Mutating a nanobody against a PadR protein

The target is transcription regulator PadR N-terminal domain-containing protein.

Target sequence: MCYRKNSYQGCYPGRAFIETLILWIIHKRPLHGYEIRKNIEHALKGNYVPKPGAVYTILRRMEQKGLLISEWKKEKMGKKDRRVYNITEKGRSLLKVRLKIMKERMELLEQMVSYYDSTLKGSS

Starting nanobody, numbered sequentially rather than by an antibody scheme: QLQLVESGGGLVQAGGSMRLSCAASGSIAGSYYGWHRQAPGKQRELVAAILPRSTVYDDSVKGRFTISRDNTKNTVYLQMNSLKVEDTAVYYCARLDDWGLDWDYWGQGTQVTVSS

The two are predicted to dock like this:
């Protein structure tokens, strides 16, 4: 257990996975920060509930690295302005590479699960 | 510390071909590499990436460019065919970090100029 709370350096499932998830979510359409957080919570289905500030810290860092760009949007009267995040060309390129890496890893996992199903599951 | 040195750039006529090389100072096996380019006044963009068992290409170069590697020579290549004037840029070799987050080692770049 190696937790570094002052920076993006945690030892849990990895920065790469969370950033890839965010890129994937935003690639579909631009979103406000709160919407991104809700999509992460939904995708993880209770396996991980990010602290409210953690998602915004990650988004800021991703913007500093040029993977996202954000703008302050004026809302209709009676609603507060919100920051909308969009993916950049650098972000799209990295997303493509990371999803290809995930695809290669899934092929290995499928082999391992098939071994369980064919060899280990039926043994009693 | 890993060092990356690009070579093979130069002047070429539109429709021509050119091969870029990226020599690494250490083993490239098991690591992820990519070619990026930066045209005047534009941001650096990924052209192609090579993974252990697959490749990724930008749509603008797919079918014309091929990334490859030779692990025994610790070298990554970019074969560029059917070159267009818009391919004119400085081409950089880079390594994706161990976490898959960022391109963290860069060469100094090699100029490719495509004339009409």
């Amino acid at each position: 257990m190696c937790y570094r709370k002052n920076s993006y350096q945690g030892c849990y499932p990895g920065r790469a996975f969370i950033e890839t998830l965010i890129l994937w979510i935003i690639h579909k359409r631009p979103l406000h920060g709160y919407e991104i957080r809700k999509n992460i919570e939904h995708a993880l289905k209770g396996n991980y509930v990010p602290k409210p500030g953690a998602v915004y810290t990650i988004l800021r860092r991703m913007e500093q690295k040029g993977l996202l760009i954000s703008e302050w949007k004026k809302e209709k009267m009676g609603k507060k302005d919100r920051r909308v995040y969009n993916i950049t060309e650098k972000g799209r390129s990295l997303l493509k590479v990371r999803l290809k890496i995930m695809k290669e890893r899934m092929e290995l996992l499928e082999q391992m699960v098939s071994y369980y199903d064919s060899t280990l599951k039926g043994s009693s | 510390q890993l060092q990356l040195v690009e070579s093979g750039g130069g002047l070429v006529q539109a429709g021509g071909s050119m091969r870029l090389s990226c020599a690494a100072s250490g083993s490239i096996a098991g690591s992820y590499y990519g070619w990026h380019r930066q045209a005047p006044g534009k941001q650096r963009e990924l052209v192609a990436a090579i993974l252990p068992r697959s490749t990724v290409y930008d749509d603008s170069v797919k079918g014309r460019f091929t990334i490859s590697r030779d692990n025994t020579k610790n070298t990554v290549y970019l074969q560029m065919n059917s070159l267009k004037v818009e391919d004119t840029a400085v081409y950089y070799c880079a390594r994706l970090d161990d976490w898959g987050l960022d391109w963290d080692y860069w060469g100094q770049g090699t100029q490719v100029t495509v004339s009409s």

Every structure and binding outcome here is a computed prediction, and nothing has been measured.

Design 1. Imagine a binder that differs from the start only by V56Q, in CDR2. The starting binder cannot be placed reliably on the target, so the contacts of its V56 are unknown. How would the affinity compare?

Result: Predicted affinity is lower, and the start remains the best design so far. The mutant has no reliable placement either, so contacts cannot explain the drop.

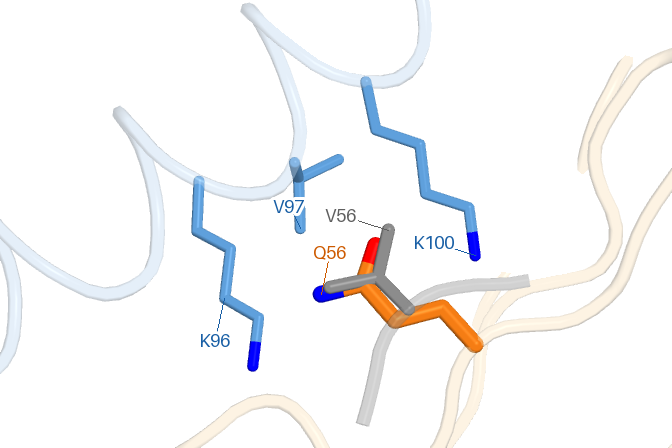
V56Q, with the old side chain in gray, the new one in orange, and target K96, V97 and K100 in blue. Throughout, dashed lines are the polar contacts of just the one model drawn; a bond that most other predictions lack is treated as absent in the text.

Design 2. Y32F/L51I removes a hydroxyl in CDR1 and moves a side-chain branch in CDR2, at positions whose contacts are also unknown. Is binding lower or higher afterward?

Result: Predicted binding is lower, and both mutations are dropped. The binding geometry stays uncertain, and neither change can be blamed individually.

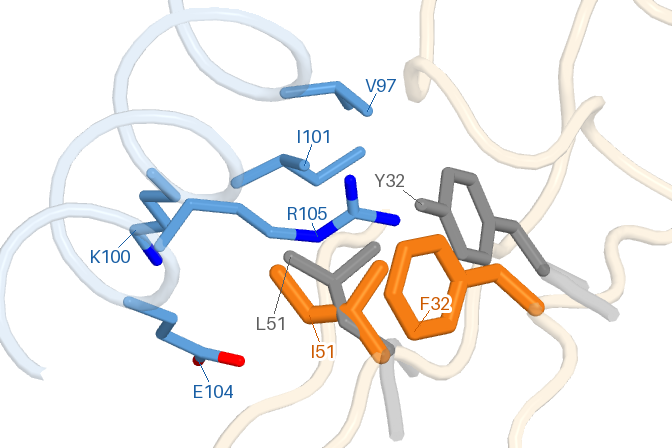
Y32F/L51I, with target V97, K100, I101, E104 and R105.

Design 3. V56S puts a small, polar serine in place of the binder's valine, still without known partners. How does it alter the interaction?

Result: The modelled interaction is diminished, so valine stays. Both polar replacements do worse, hinting at a preference for a hydrophobic side chain, though no dependable structure confirms this.

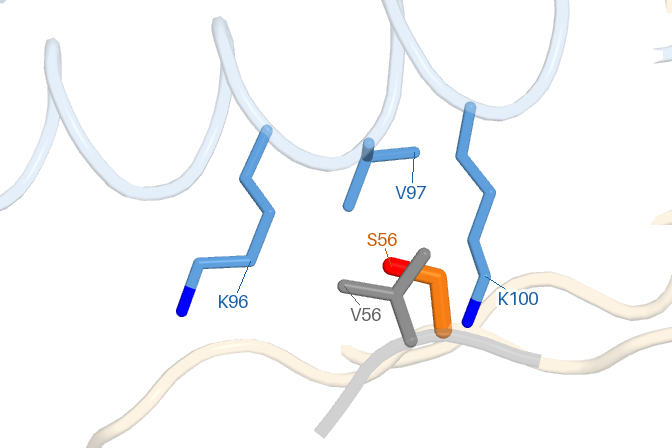
V56S, with target K96, V97 and K100.

Design 4. W99D replaces a bulky CDR3 tryptophan, whose contacts are unresolved, with a small, acidic residue. Would it make the binder better?

Result: Probably, yes. Predicted binding improves, the complex takes on a defined arrangement, and W99D is carried forward. Binder D99 only grazes target A16, so the benefit may come from removing the large ring more than from anything aspartate adds.

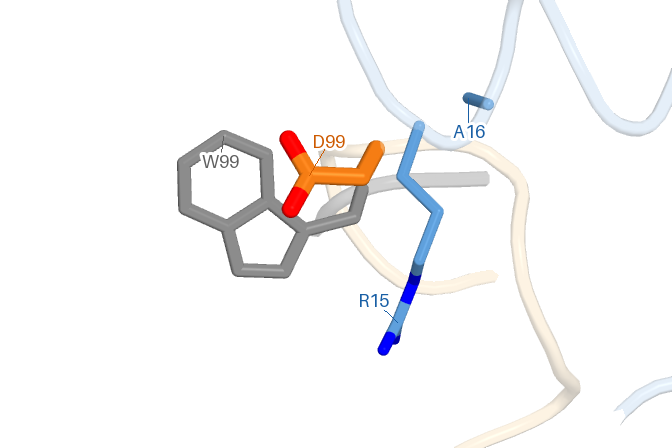
W99D, with target R15 and A16.

Design 5. In the best design so far, binder V56 rests against target K96, V97 and K100, while binder D99 brushes target A16. How would V56M/D99L change the interaction?

Result: It is predicted to weaken it greatly, and the pair is rejected. The binder no longer has a clear position on the target. A longer side chain at 56 or a hydrophobic one at 99 could be responsible, but this design cannot separate them.

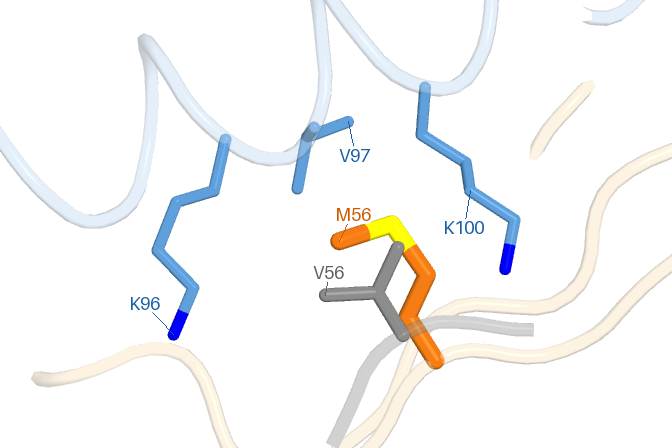
V56M, with target K96, V97 and K100.

Design 6. Binder Y57, in CDR2, hydrogen bonds through its backbone to target K96. If Y57R is the only change, how does the affinity compare?

Result: Computed affinity is roughly unchanged, and tyrosine stays. Arginine makes the same bond, probably because a main-chain contact depends little on the side chain attached.

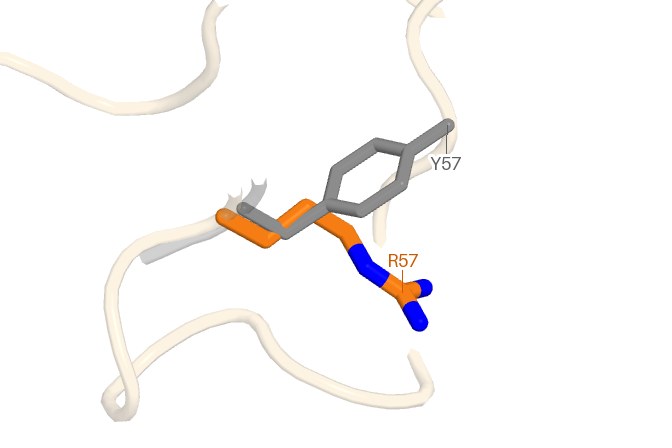
Y57R, with no target residue near enough to be drawn.

Design 7. In CDR1, binder S31 has no consistent partner, while binder Y32 lies against target I101 and hydrogen bonds to target R105. Is binding lower or higher after S31K/Y32N?

Result: Predicted binding is higher, and both mutations are kept. Binder K31 finds no steady partner either, and N32 loses the hydrogen bond and only skims target I101. These contacts do not explain the gain, which cannot be assigned to either mutation alone.

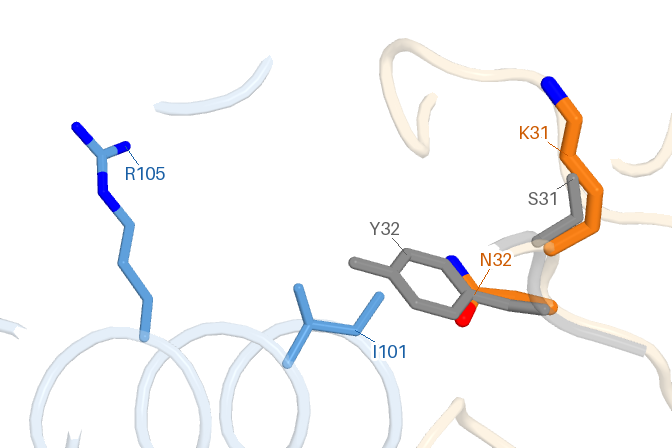
S31K/Y32N, with target I101 and R105.

Design 8. Binder R53, in CDR2, makes a backbone hydrogen bond to target E104 and a salt bridge with target E107. Binder V56 sits against target K96, V97 and K100. How does R53Y/V56M alter the interaction?

Result: The predicted interaction is diminished, and neither mutation is kept. Tyrosine leans on target E104 but makes neither polar contact, while methionine retains valine's partners. Binder G100 gains a backbone bond to target R98, but binder L46, S54 and Y57 lose contacts with target S93, K100 and K96, respectively. Losing the charge pair is a plausible cost, although methionine may contribute.

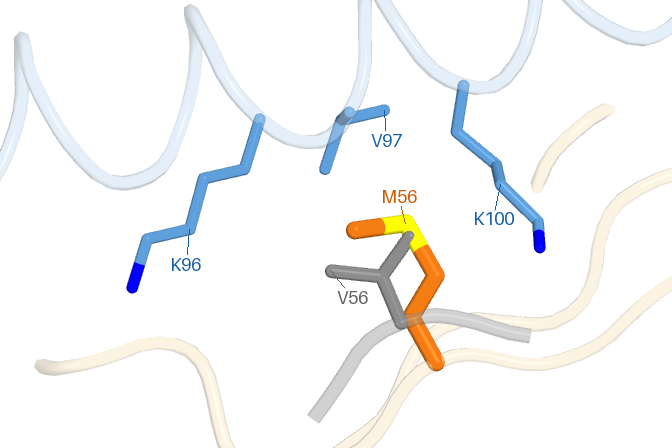
V56M, with target K96, V97 and K100.

Design 9. Binder G100, in CDR3, makes only faint contact with target L94 and R98. Would G100T make the binder better?

Result: Probably, yes, and by a large predicted margin, so G100T is carried forward. The backbones of binder T100 and L101 now both hydrogen bond to target R98. Binder N32 settles against target I101, and binder R53 adds a bond to the backbone of target E104. Some contacts go: binder V56 with target V97, binder L101 with target R15, and a salt bridge from binder D59 to target K96. Threonine is much less flexible than glycine and may hold the loop in a shape suited to the new bonds.

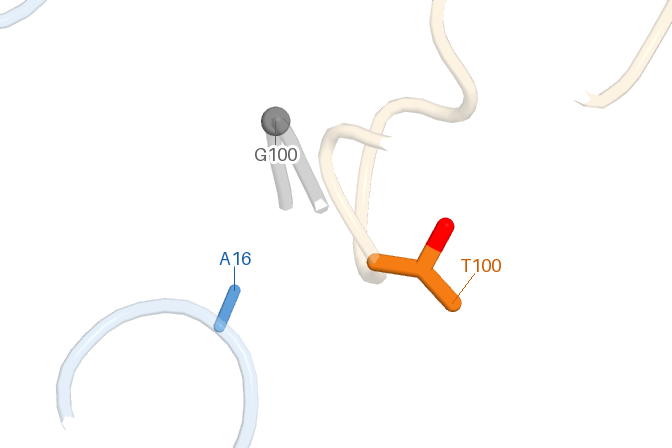
G100T, with the old binder overlaid on the new pose and target A16 drawn.

Design 10. Binder A49, in CDR2, just reaches target V97. Imagine the best design so far with A49W as its only change. How would the affinity compare?

Result: Expected affinity is lower, so alanine stays. Tryptophan presses against target K96, V97 and K100, and binder L96 gains packing with target V97. However, binder R53 and S54 lose their backbone bonds to target E104, and binder V56 loses its packing with target K96. The ring probably wedges CDR2 out of position, costing more than its added contact is worth.

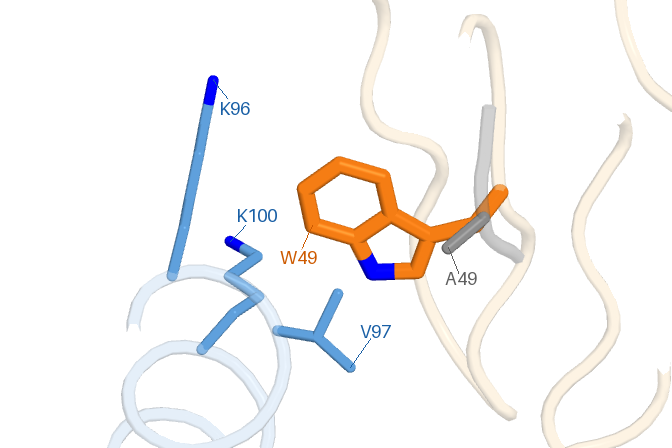
A49W, with target K96, V97 and K100.

Design 11. Binder P52, in CDR2, grazes target E104. Binder D102, in CDR3, forms salt bridges with target K65 and R98 but lies near the like-charged target E19. Is binding lower or higher after P52H/D102W?

Result: Modelled binding is lower, and the pair is discarded. Histidine makes the same marginal contact as proline, and binder L51 loses its packing with target E104. Tryptophan trades the salt bridges for packing against target K65, L67 and L94. That trade is a likely cause, though replacing a rigid proline could also matter.

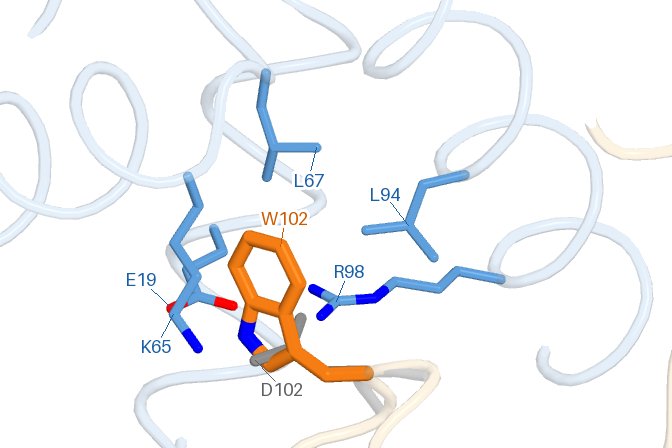
D102W, with target E19, K65, L67, L94 and R98.

Design 12. Binder D99 still has only slight contact with target A16. How does D99N, which removes the charge but preserves the size, alter the interaction?

Result: It leaves the predicted interaction essentially unaltered, and aspartate stays. Asparagine makes the same slight contact, suggesting that a negative charge is unnecessary here.

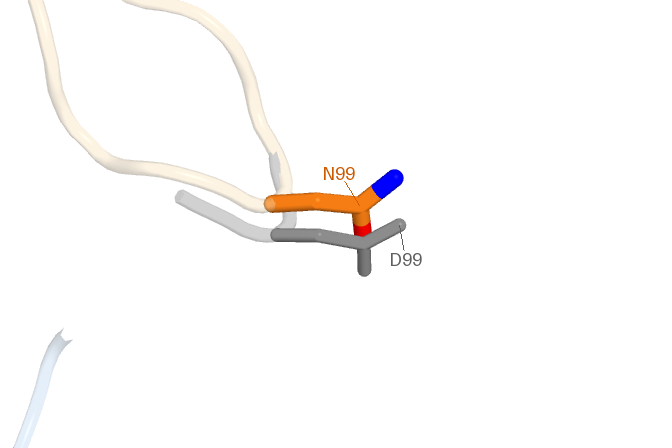
D99N, with no target residue close enough to show.

Design 13. Binder Y57 continues to bond to target K96 through its backbone. Would the larger ring of Y57W make the binder better?

Result: Probably not; predicted binding looks unchanged, and the mutation is set aside. The backbone bond persists, and binder V56 regains its packing with target V97 without evident benefit.

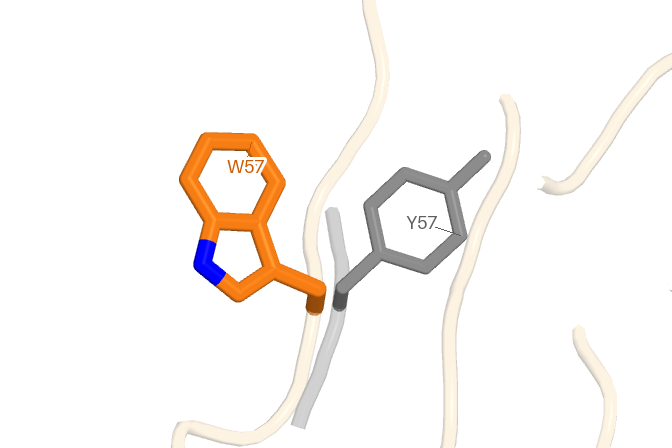
Y57W, with no target residue within drawing range.

Design 14. Y57E puts an acid at that same binder position, where the backbone bonds to the positively charged target K96. How would it change the interaction?

Result: By prediction, it likely wouldn't change it, so tyrosine remains. Glutamate keeps the backbone bond and adds no salt bridge. Basic, aromatic and acidic replacements all fare alike, which fits a contact made by the main chain.

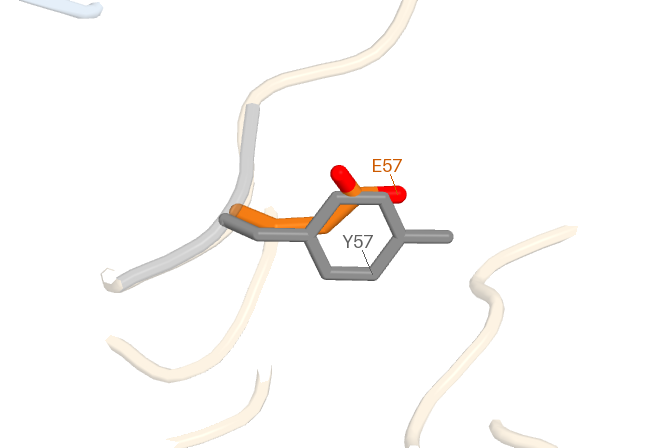
Y57E, with no target residue near enough to appear.

Design 15. Binder S54, in CDR2, sits against target K100 and hydrogen bonds to target E104 through both its backbone and its hydroxyl. With S54V alone, how would the affinity compare?

Result: Predicted affinity is lower, and serine is retained. Valine makes neither bond and only brushes target K100 and E104. Binder L51 also loses its packing with that glutamate, and binder R53 its bond to the glutamate's backbone. The small hydroxyl side chain appears to support a network that a branched, nonpolar one cannot.

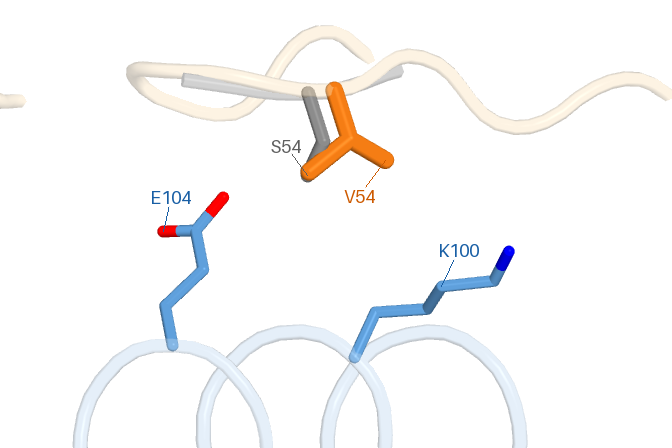
S54V, with target K100 and E104.

Design 16. Binder R53 lies against target E104, hydrogen bonds with it, and forms a salt bridge with target E107. Is binding lower or higher after R53K?

Result: Neither; computed binding is essentially the same, and arginine stays. Lysine loses the bond to the backbone of target E104 but keeps its own backbone bond, the packing and the salt bridge. A long, positive side chain seems to be sufficient.

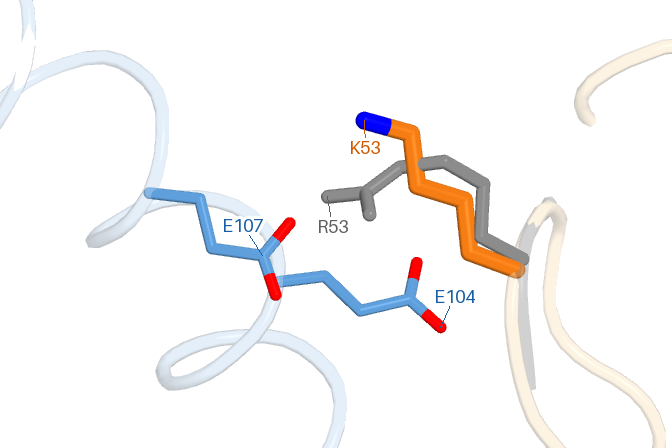
R53K, with target E104 and E107.

Design 17. Binder N32 rests on target I101, while binder L96, in CDR3, lightly contacts target L94, V97 and I101. How does N32Y/L96I alter the interaction?

Result: The modelled interaction is about the same, and the pair is not adopted. Tyrosine keeps the packing and restores the hydrogen bond to target R105, while isoleucine skims target V97 and I101. Either the extra bond is worth little or the two mutations offset each other.

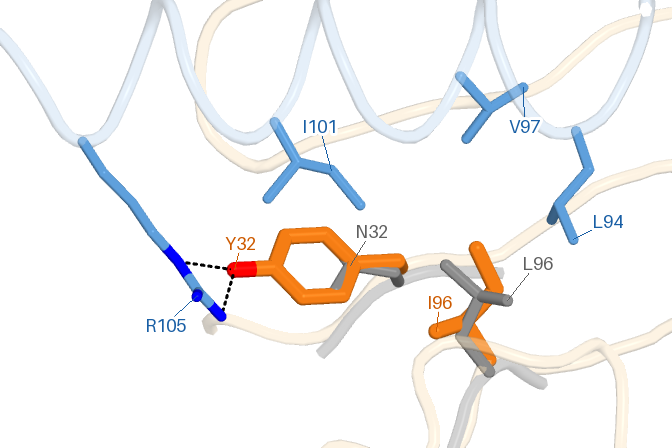
N32Y/L96I, with target L94, V97, I101 and R105.

Design 18. Binder D99 remains at the fringe of target A16. Would D99L on its own make the binder better?

Result: Probably not; predicted binding looks unchanged, and aspartate stays. Leucine only grazes target M1 and A16. This tolerance casts suspicion on V56M in design 5, although the binder has changed elsewhere since then.

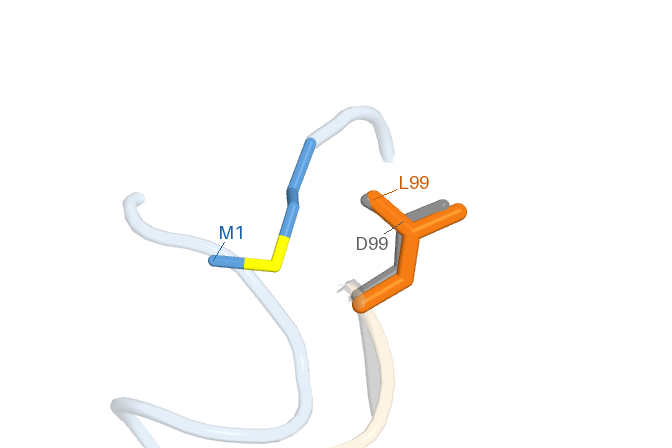
D99L, with target M1.

The best design overall is design 9, which carries S31K/Y32N/W99D/G100T. It has a confidently modelled interface and is predicted to bind far better than the start.

Final sequence: QLQLVESGGGLVQAGGSMRLSCAASGSIAGKNYGWHRQAPGKQRELVAAILPRSTVYDDSVKGRFTISRDNTKNTVYLQMNSLKVEDTAVYYCARLDDDTLDWDYWGQGTQVTVSS

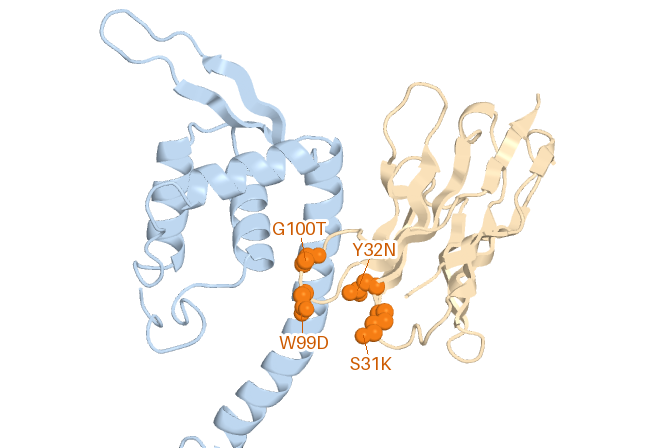
The whole final complex, with the target in pale blue, the binder in pale orange, and side chains that differ from the start as orange spheres.

The predictions favor a binder whose CDR2 fits closely along the target's helical surface from K96 to E107. At binder position 53, they favor arginine or lysine to pair with target E107, and at 54, a small serine to hydrogen bond with target E104. Binder L51 and V56 supply hydrophobic packing, the first against target K100, I101 and E104 and the second against target K96 and K100. Outside this loop, binder N32 rests on target I101 and framework residue L46 on target S93.

In CDR3, the predictions favor contacts centered on target R98. Threonine in place of glycine at binder position 100 gives the largest predicted gain, with the backbones of binder T100 and L101 both bonding to that arginine. The acidic binder D102 pairs with target K65 and R98, while binder L101 packs against target A16 and R98, and binder W103 against target V97.

Binder position 57 accepts varied side chains, and 99 accepts aspartate, asparagine or leucine, while S31K/Y32N is supported only as a pair. The predictions argue against tryptophan at binder positions 49 and 99, valine at 54, and glutamine or serine at 56. Y32F/L51I, R53Y/V56M, V56M/D99L and P52H/D102W are also disfavored, though only as combinations. Overall, the predictions favor preserving the polar contacts around target R98, E104 and E107 over adding bulk at their expense.